Researcher: The target is 6,7-dimethyl-8-ribityllumazine synthase from Legionellales: MSNQNSVLVISSAYYATLAKKHLQQCEQFLQHSGLTYDIEHVKAGAYELPAVLLQFEKHRPYRGYLLLGLVLEGSTDHYQFIWQHLKECFIQFTLQGKFFGNAIVTASTHALLTERVEQGHRAKEAVEALNYLLNLNAKIKL

The starting nanobody, numbered sequentially along its chain, is: DVQLQASGGGSVQAGGSLRLSCVASQNIDSFKQLGWYRQVPGSQRERVALIQGEKIHYAGSVEGRFTISRDNAKNSIYLQMNNLKPEDSAVYYCRAQSSSQYWGQGTQVTVSS

A model of the two together, with the target as the first chain:
Amino acid sequence: MSNQNSVLVISSAYYATLAKKHLQQCEQFLQHSGLTYDIEHVKAGAYELPAVLLQFEKHRPYRGYLLLGLVLEGSTDHYQFIWQHLKECFIQFTLQGKFFGNAIVTASTHALLTERVEQGHRAKEAVEALNYLLNLNAKIKL
Amino acid sequence: DVQLQASGGGSVQAGGSLRLSCVASQNIDSFKQLGWYRQVPGSQRERVALIQGEKIHYAGSVEGRFTISRDNAKNSIYLQMNNLKPEDSAVYYCRAQSSSQYWGQGTQVTVSS
């Protein structure tokens, strides 16, 4: 849509200082890719990211979505429950032809989580993958 | 917290020109996006013009007629609107965004036939 930015960044709230840094890195990569974007700040954790995406898909859809979350592997049952939910949602989104980038960072400790966020690898890979998917249609339509 | 003050709206006949200004309460160099949006009552706010990095994007309906610009020294964003049409009538909002987003309070543009 010419009247709307291409990507909605959906950024979860947990670990606020790290989340801000992670978001800033994602914005940098979005800008370098030439992707225009809006930001939705979610007042919840990573578990709620798919629901937010679906609300926008229903009412104000974007071409693509970038999902930002930070998840510590604290309780094994709690972590696996969250990740199994996210995995199932992502599979369904893919099968429905939705374009999204997975910028969710997980780690076993807060120190490792900080290191992974500071390295920026997940942010870069998620944005580059999303950009590739968004441009694939134009390439295929020769 | 960043305050954005929009001004320059008014009434004009079709074919006329207006220049909107938006002054920020702090330095605008740090924002990733600077833009102008507009809204007609009962509709969603729509993007009119956007500066992101070195790129400028316009809505198709205003391309060639509107020009967005910035003056970092004056912490200001502008929208030059030429050859105005009745369908350009709306409340115009400036926006500045990085991790947080800030909106101006809006300025009314009314174009009469």

Modeller: All structures and binding effects here are computed, not measured.

Researcher: Do K55→R and Y58→A in CDR2 favour or disfavour binding?

Modeller: They are predicted to disfavour it. R55 packs against target G34 and hydrogen-bonds to target Q31's backbone, but A58 loses the tyrosine's faint contact with target S2. Binder R47 also loses its hydrogen bond to S2 and its packing against target N3, which may outweigh the gains.

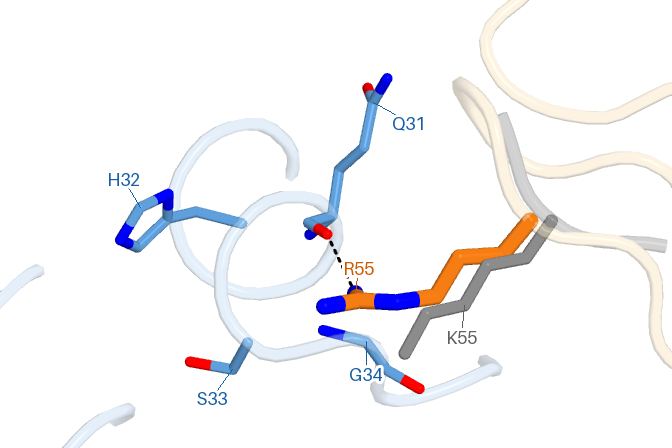
K55→R near target Q31 and G34, with the old side chain gray, the new one orange and target residues blue. Only one of the repeated predictions is pictured each time, with dashes for its possible hydrogen bonds; the description keeps to bonds found in a majority of the models.

Researcher: Would K32→T in CDR1 with S99→N in CDR3 bind better or worse than the baseline?

Modeller: Far worse, by prediction, with no reliable binding arrangement. In the baseline, K32 rests against target E27, while S99 hydrogen-bonds to target E27 and H41. Either edit could upset that patch.

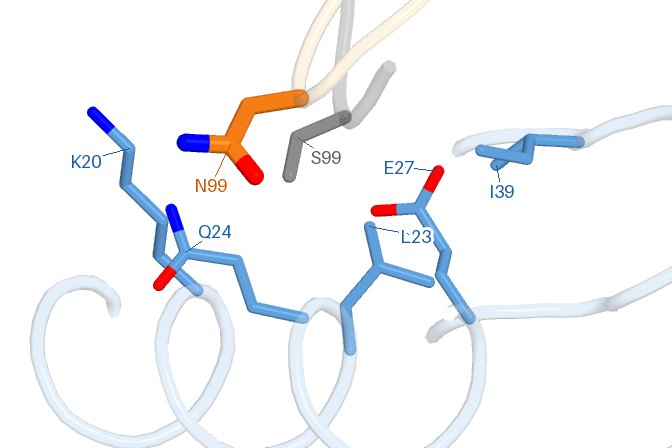
S99→N overlaid on the baseline pose, near target L23, Q24 and E27.

Researcher: Any binding benefit from K32→Q with Q97→I in CDR3?

Modeller: None; they are a large predicted liability. K32 and Q97 normally lie against target E27 and I39, respectively. Isoleucine might seem suited to hydrophobic I39, but the variant cannot be placed confidently, leaving the cause unclear.

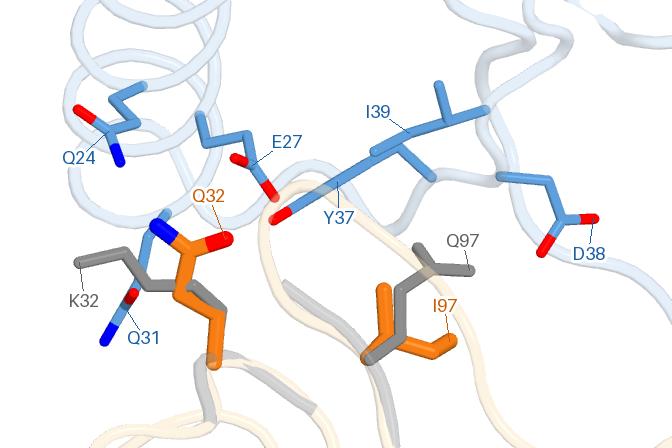
Q97→I and K32→Q overlaid on the baseline pose, near target E27, Y37 and I39.

Researcher: How do G53→D in CDR2 and S99→R affect binding?

Modeller: They strongly disfavour predicted binding, and no dependable complex emerges. Aspartate adds charge where glycine just grazes target Q31, and arginine adds bulk beside target E27. Crowding at either site is possible.

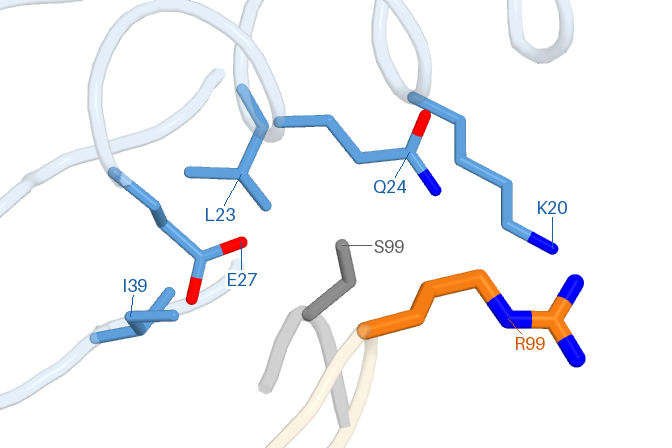
S99→R overlaid on the baseline pose, near target K20, Q24 and E27.

Researcher: Would K32→A with S100→E in CDR3 bind better or worse?

Modeller: Better, by prediction, so this becomes the baseline. Alanine gives up the lysine's packing against target E27, and E100 just reaches target H41. Binder Q52 gains packing against target Q31, and binder Q97 a hydrogen bond to target Y37's backbone. A smaller residue 32 may let the loops settle closer, though neither edit is isolated.

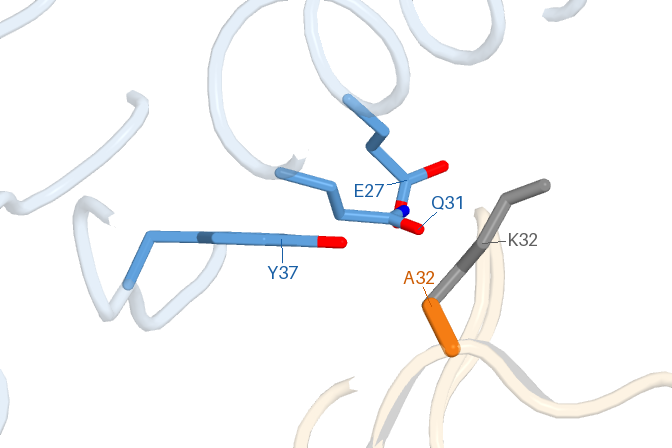
K32→A near target E27, Q31 and Y37.

Researcher: Any benefit from Q52→N in CDR2 with E100→T?

Modeller: None; predicted binding is far worse, with no trustworthy pose. Q52 lies against target Q31, T36 and Y37 and hydrogen-bonds to target L35's backbone. Asparagine, one methylene shorter, may not reach, though losing the glutamate near target H41 could contribute.

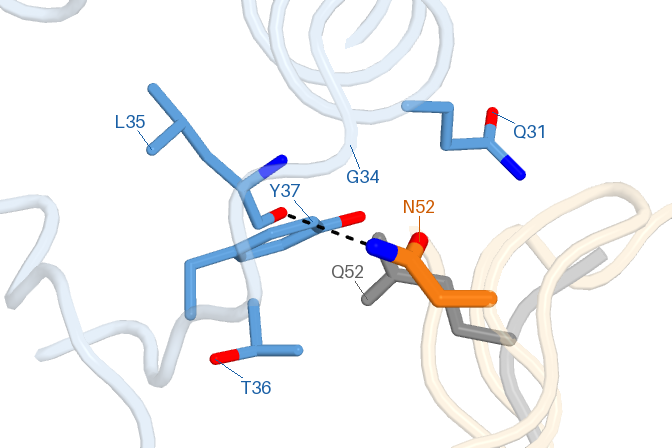
Q52→N near target Q31, L35, T36 and Y37.

Researcher: Do Q33→W in CDR1 and S99→K favour binding?

Modeller: They are expected to disfavour it strongly, and the binder's placement becomes uncertain. Tryptophan may disrupt Q33's hydrogen bond to target Y37's backbone, while lysine brings charge to where S99 now meets hydrophobic target L23.

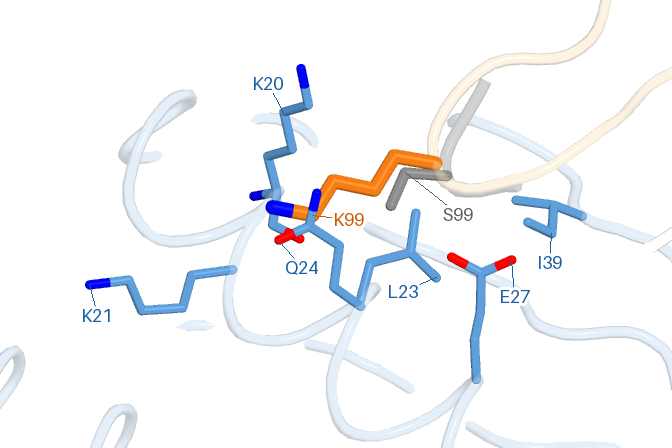
S99→K overlaid on the baseline pose, near target K20, L23 and E27.

Researcher: Would H57→Y in CDR2 with E100→T bind better or worse?

Modeller: Worse than the baseline, as modelled. Tyrosine rests against target T36 just as histidine does, but T100 loses the light contact with target H41, and binder Q97 loses its hydrogen bond to target Y37. Those losses may explain the decline.

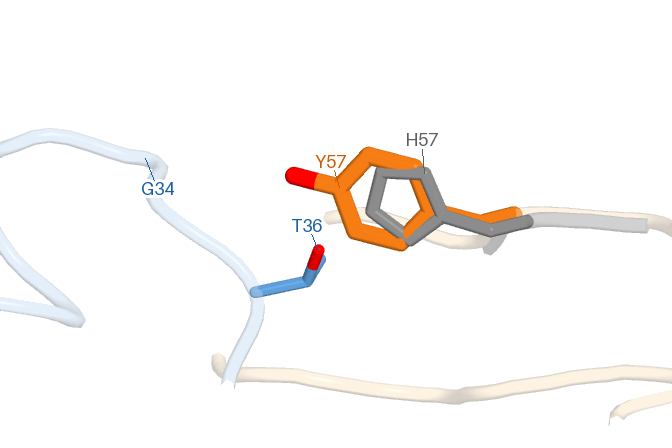
H57→Y near target G34 and T36.

Researcher: Any benefit from Q33→N with Q97→Y?

Modeller: None; the pair is a large predicted liability, without a convincing complex. Both glutamines hydrogen-bond to target Y37's backbone, and a shorter amide and a bulky ring may be unable to reproduce that geometry.

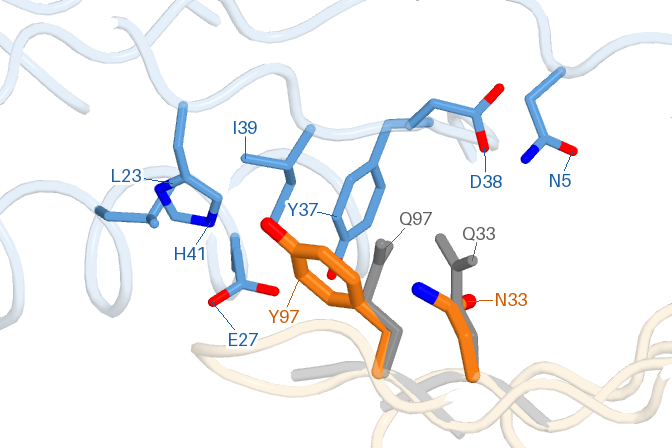
Q97→Y and Q33→N overlaid on the baseline pose, near target Y37, D38 and I39.

Researcher: Do Y58→W in CDR2 and S98→K in CDR3 favour or disfavour binding?

Modeller: They favour predicted binding, and both join the baseline. W58 has no persistent target contact, whereas tyrosine brushes target S2. K98 keeps serine's faint contact with target E27 but not with I39, and binder E100 now packs against target H41. Lysine may complement E27's negative charge, but the contacts explain little.

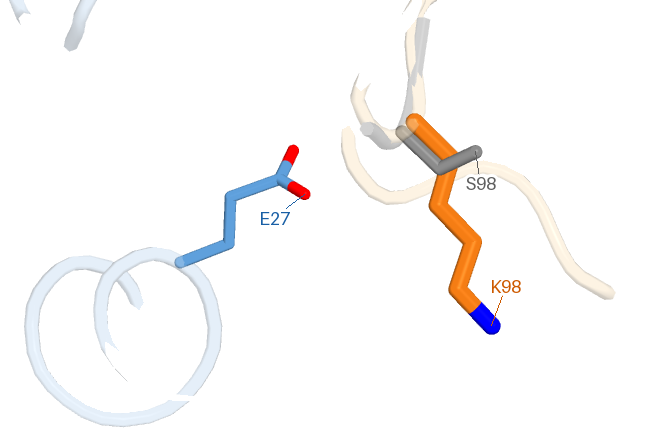
S98→K near target E27.

Researcher: Would I56→L in CDR2 with Q97→M bind better or worse?

Modeller: Better, by prediction, and both are carried forward. Residue 56 makes no steady contact either way. M97 trades the hydrogen bond for packing against target Y37 as well as I39, while binder Q33 stops packing against that tyrosine. A flexible, nonpolar side chain plausibly suits this hydrophobic pair better than the branched isoleucine or rigid tyrosine tried earlier.

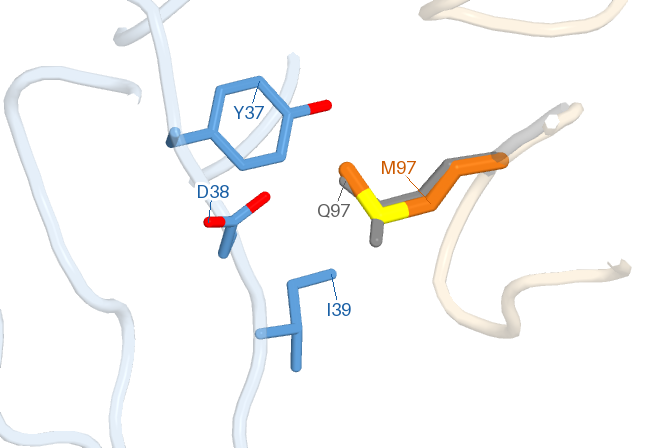
Q97→M near target Y37, D38 and I39.

Researcher: Any benefit from A32→Q with S99→I?

Modeller: None; computed binding falls sharply, and no pose is reliable. Glutamine restores bulk where alanine skims target E27, Q31 and Y37. Isoleucine's branching may disturb residue 99's backbone hydrogen bonds to target E27 and H41.

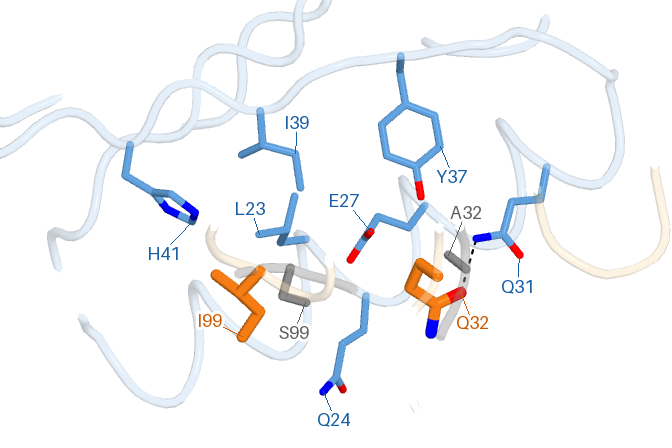
S99→I and A32→Q near target E27, Q31, Y37 and H41.

Researcher: Do A59→N in CDR2 and S99→M favour or disfavour binding?

Modeller: Neither, by prediction, so the baseline stays. N59 packs against target N3, where alanine only grazes target S2. M99 loses serine's side-chain hydrogen bond to target E27, keeps both backbone bonds, and packs against target Q24 as well as L23. So position 99 can accept a longer side chain, with packing perhaps offsetting the lost bond.

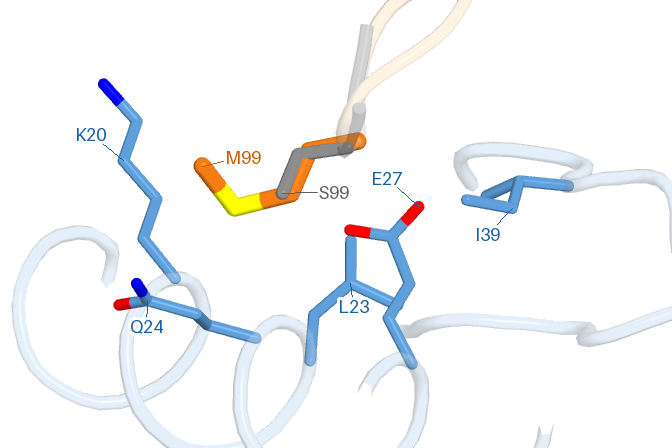
S99→M near target L23, Q24 and E27.

Researcher: Would Q33→V with K55→Y bind better or worse?

Modeller: Far worse, as modelled, with no clear placement. Valine's side chain cannot make Q33's hydrogen bond to target Y37. That seems the likelier cause, since K55 only brushes target G34, but the edits are not separated.

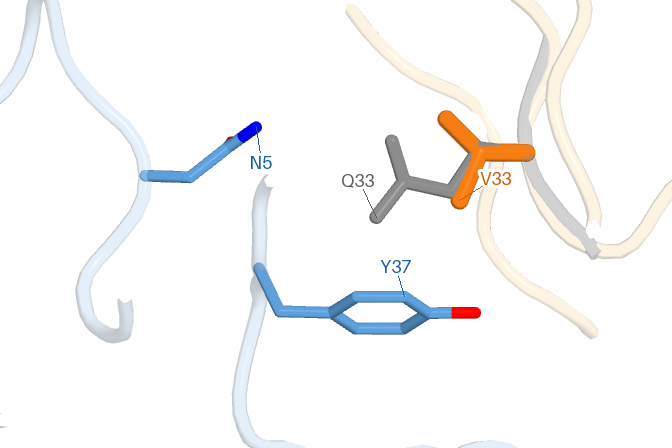
Q33→V overlaid on the baseline pose, near target N5 and Y37.

Researcher: Any benefit from L50→F and A59→Q, both in CDR2?

Modeller: None; they carry a large predicted penalty and leave the complex uncertain. L50 sits against target T36, where a phenyl ring may not fit. The larger residue 59, near target S2, could also contribute.

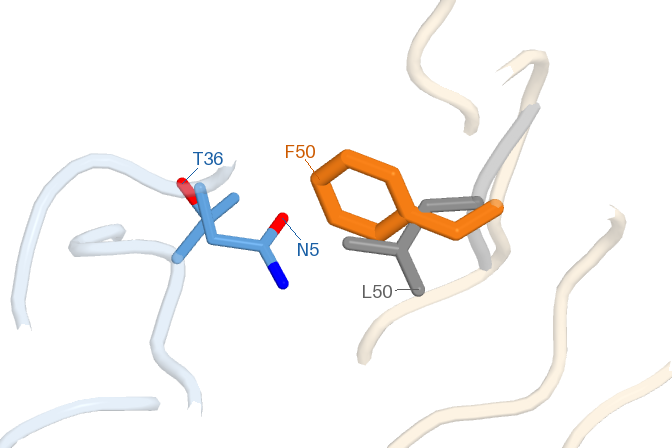
L50→F overlaid on the baseline pose, near target N5 and T36.

Researcher: Do R95→Q and S99→T in CDR3 favour binding?

Modeller: They strongly disfavour predicted binding, giving no dependable pose. Neutral glutamine cannot keep R95's salt bridge to target D38. Threonine retains a hydroxyl, but its branching may disturb the hydrogen bonds to target E27 and H41.

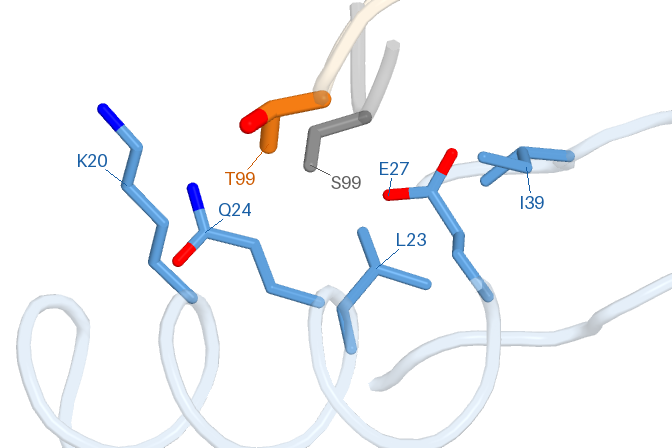
S99→T overlaid on the baseline pose, near target L23, Q24 and E27.

Researcher: Which design is best across all the steps?

Modeller: The one carrying K32→A, I56→L, Y58→W, Q97→M, S98→K and S100→E. It has a confidently modelled interface and far better predicted binding than the start: DVQLQASGGGSVQAGGSLRLSCVASQNIDSFAQLGWYRQVPGSQRERVALIQGEKLHWAGSVEGRFTISRDNAKNSIYLQMNNLKPEDSAVYYCRAMKSEQYWGQGTQVTVSS

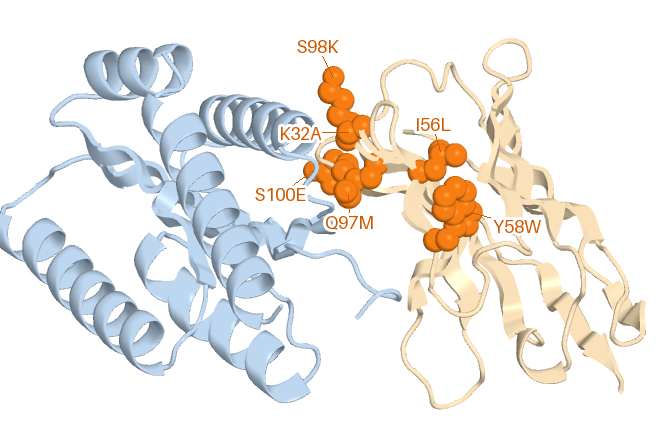
The final complex, with the target pale blue, the binder pale orange and side chains that differ from the start as orange spheres.

Researcher: What does this target want from a binder?

Modeller: The predictions favour a mixed polar and nonpolar grip on the target's L35–I39 stretch. Binder Q33 and Q52 supply long amides that reach its backbone, L50 and H57 cover target T36, R95 pairs with target D38, and flexible M97 lies across target Y37 and I39.

Beside that, binder residue 99 makes backbone hydrogen bonds to target E27 and H41, with serine or methionine tolerated, and E100 packs against H41. Binder framework residues Y37, Q44 to R47 and G60 hold target S2, N3, N5 and R60, largely through hydrogen bonds.

The predictions also lean towards a small binder residue 32. They argue against replacing Q33 or R95, shortening Q52, enlarging L50, or placing β-branched side chains at 97 or 99. Tyrosine at 97 and asparagine, lysine or arginine at 99 also appear only in much poorer designs. Every step pairs two edits, so these single-position preferences remain inferences.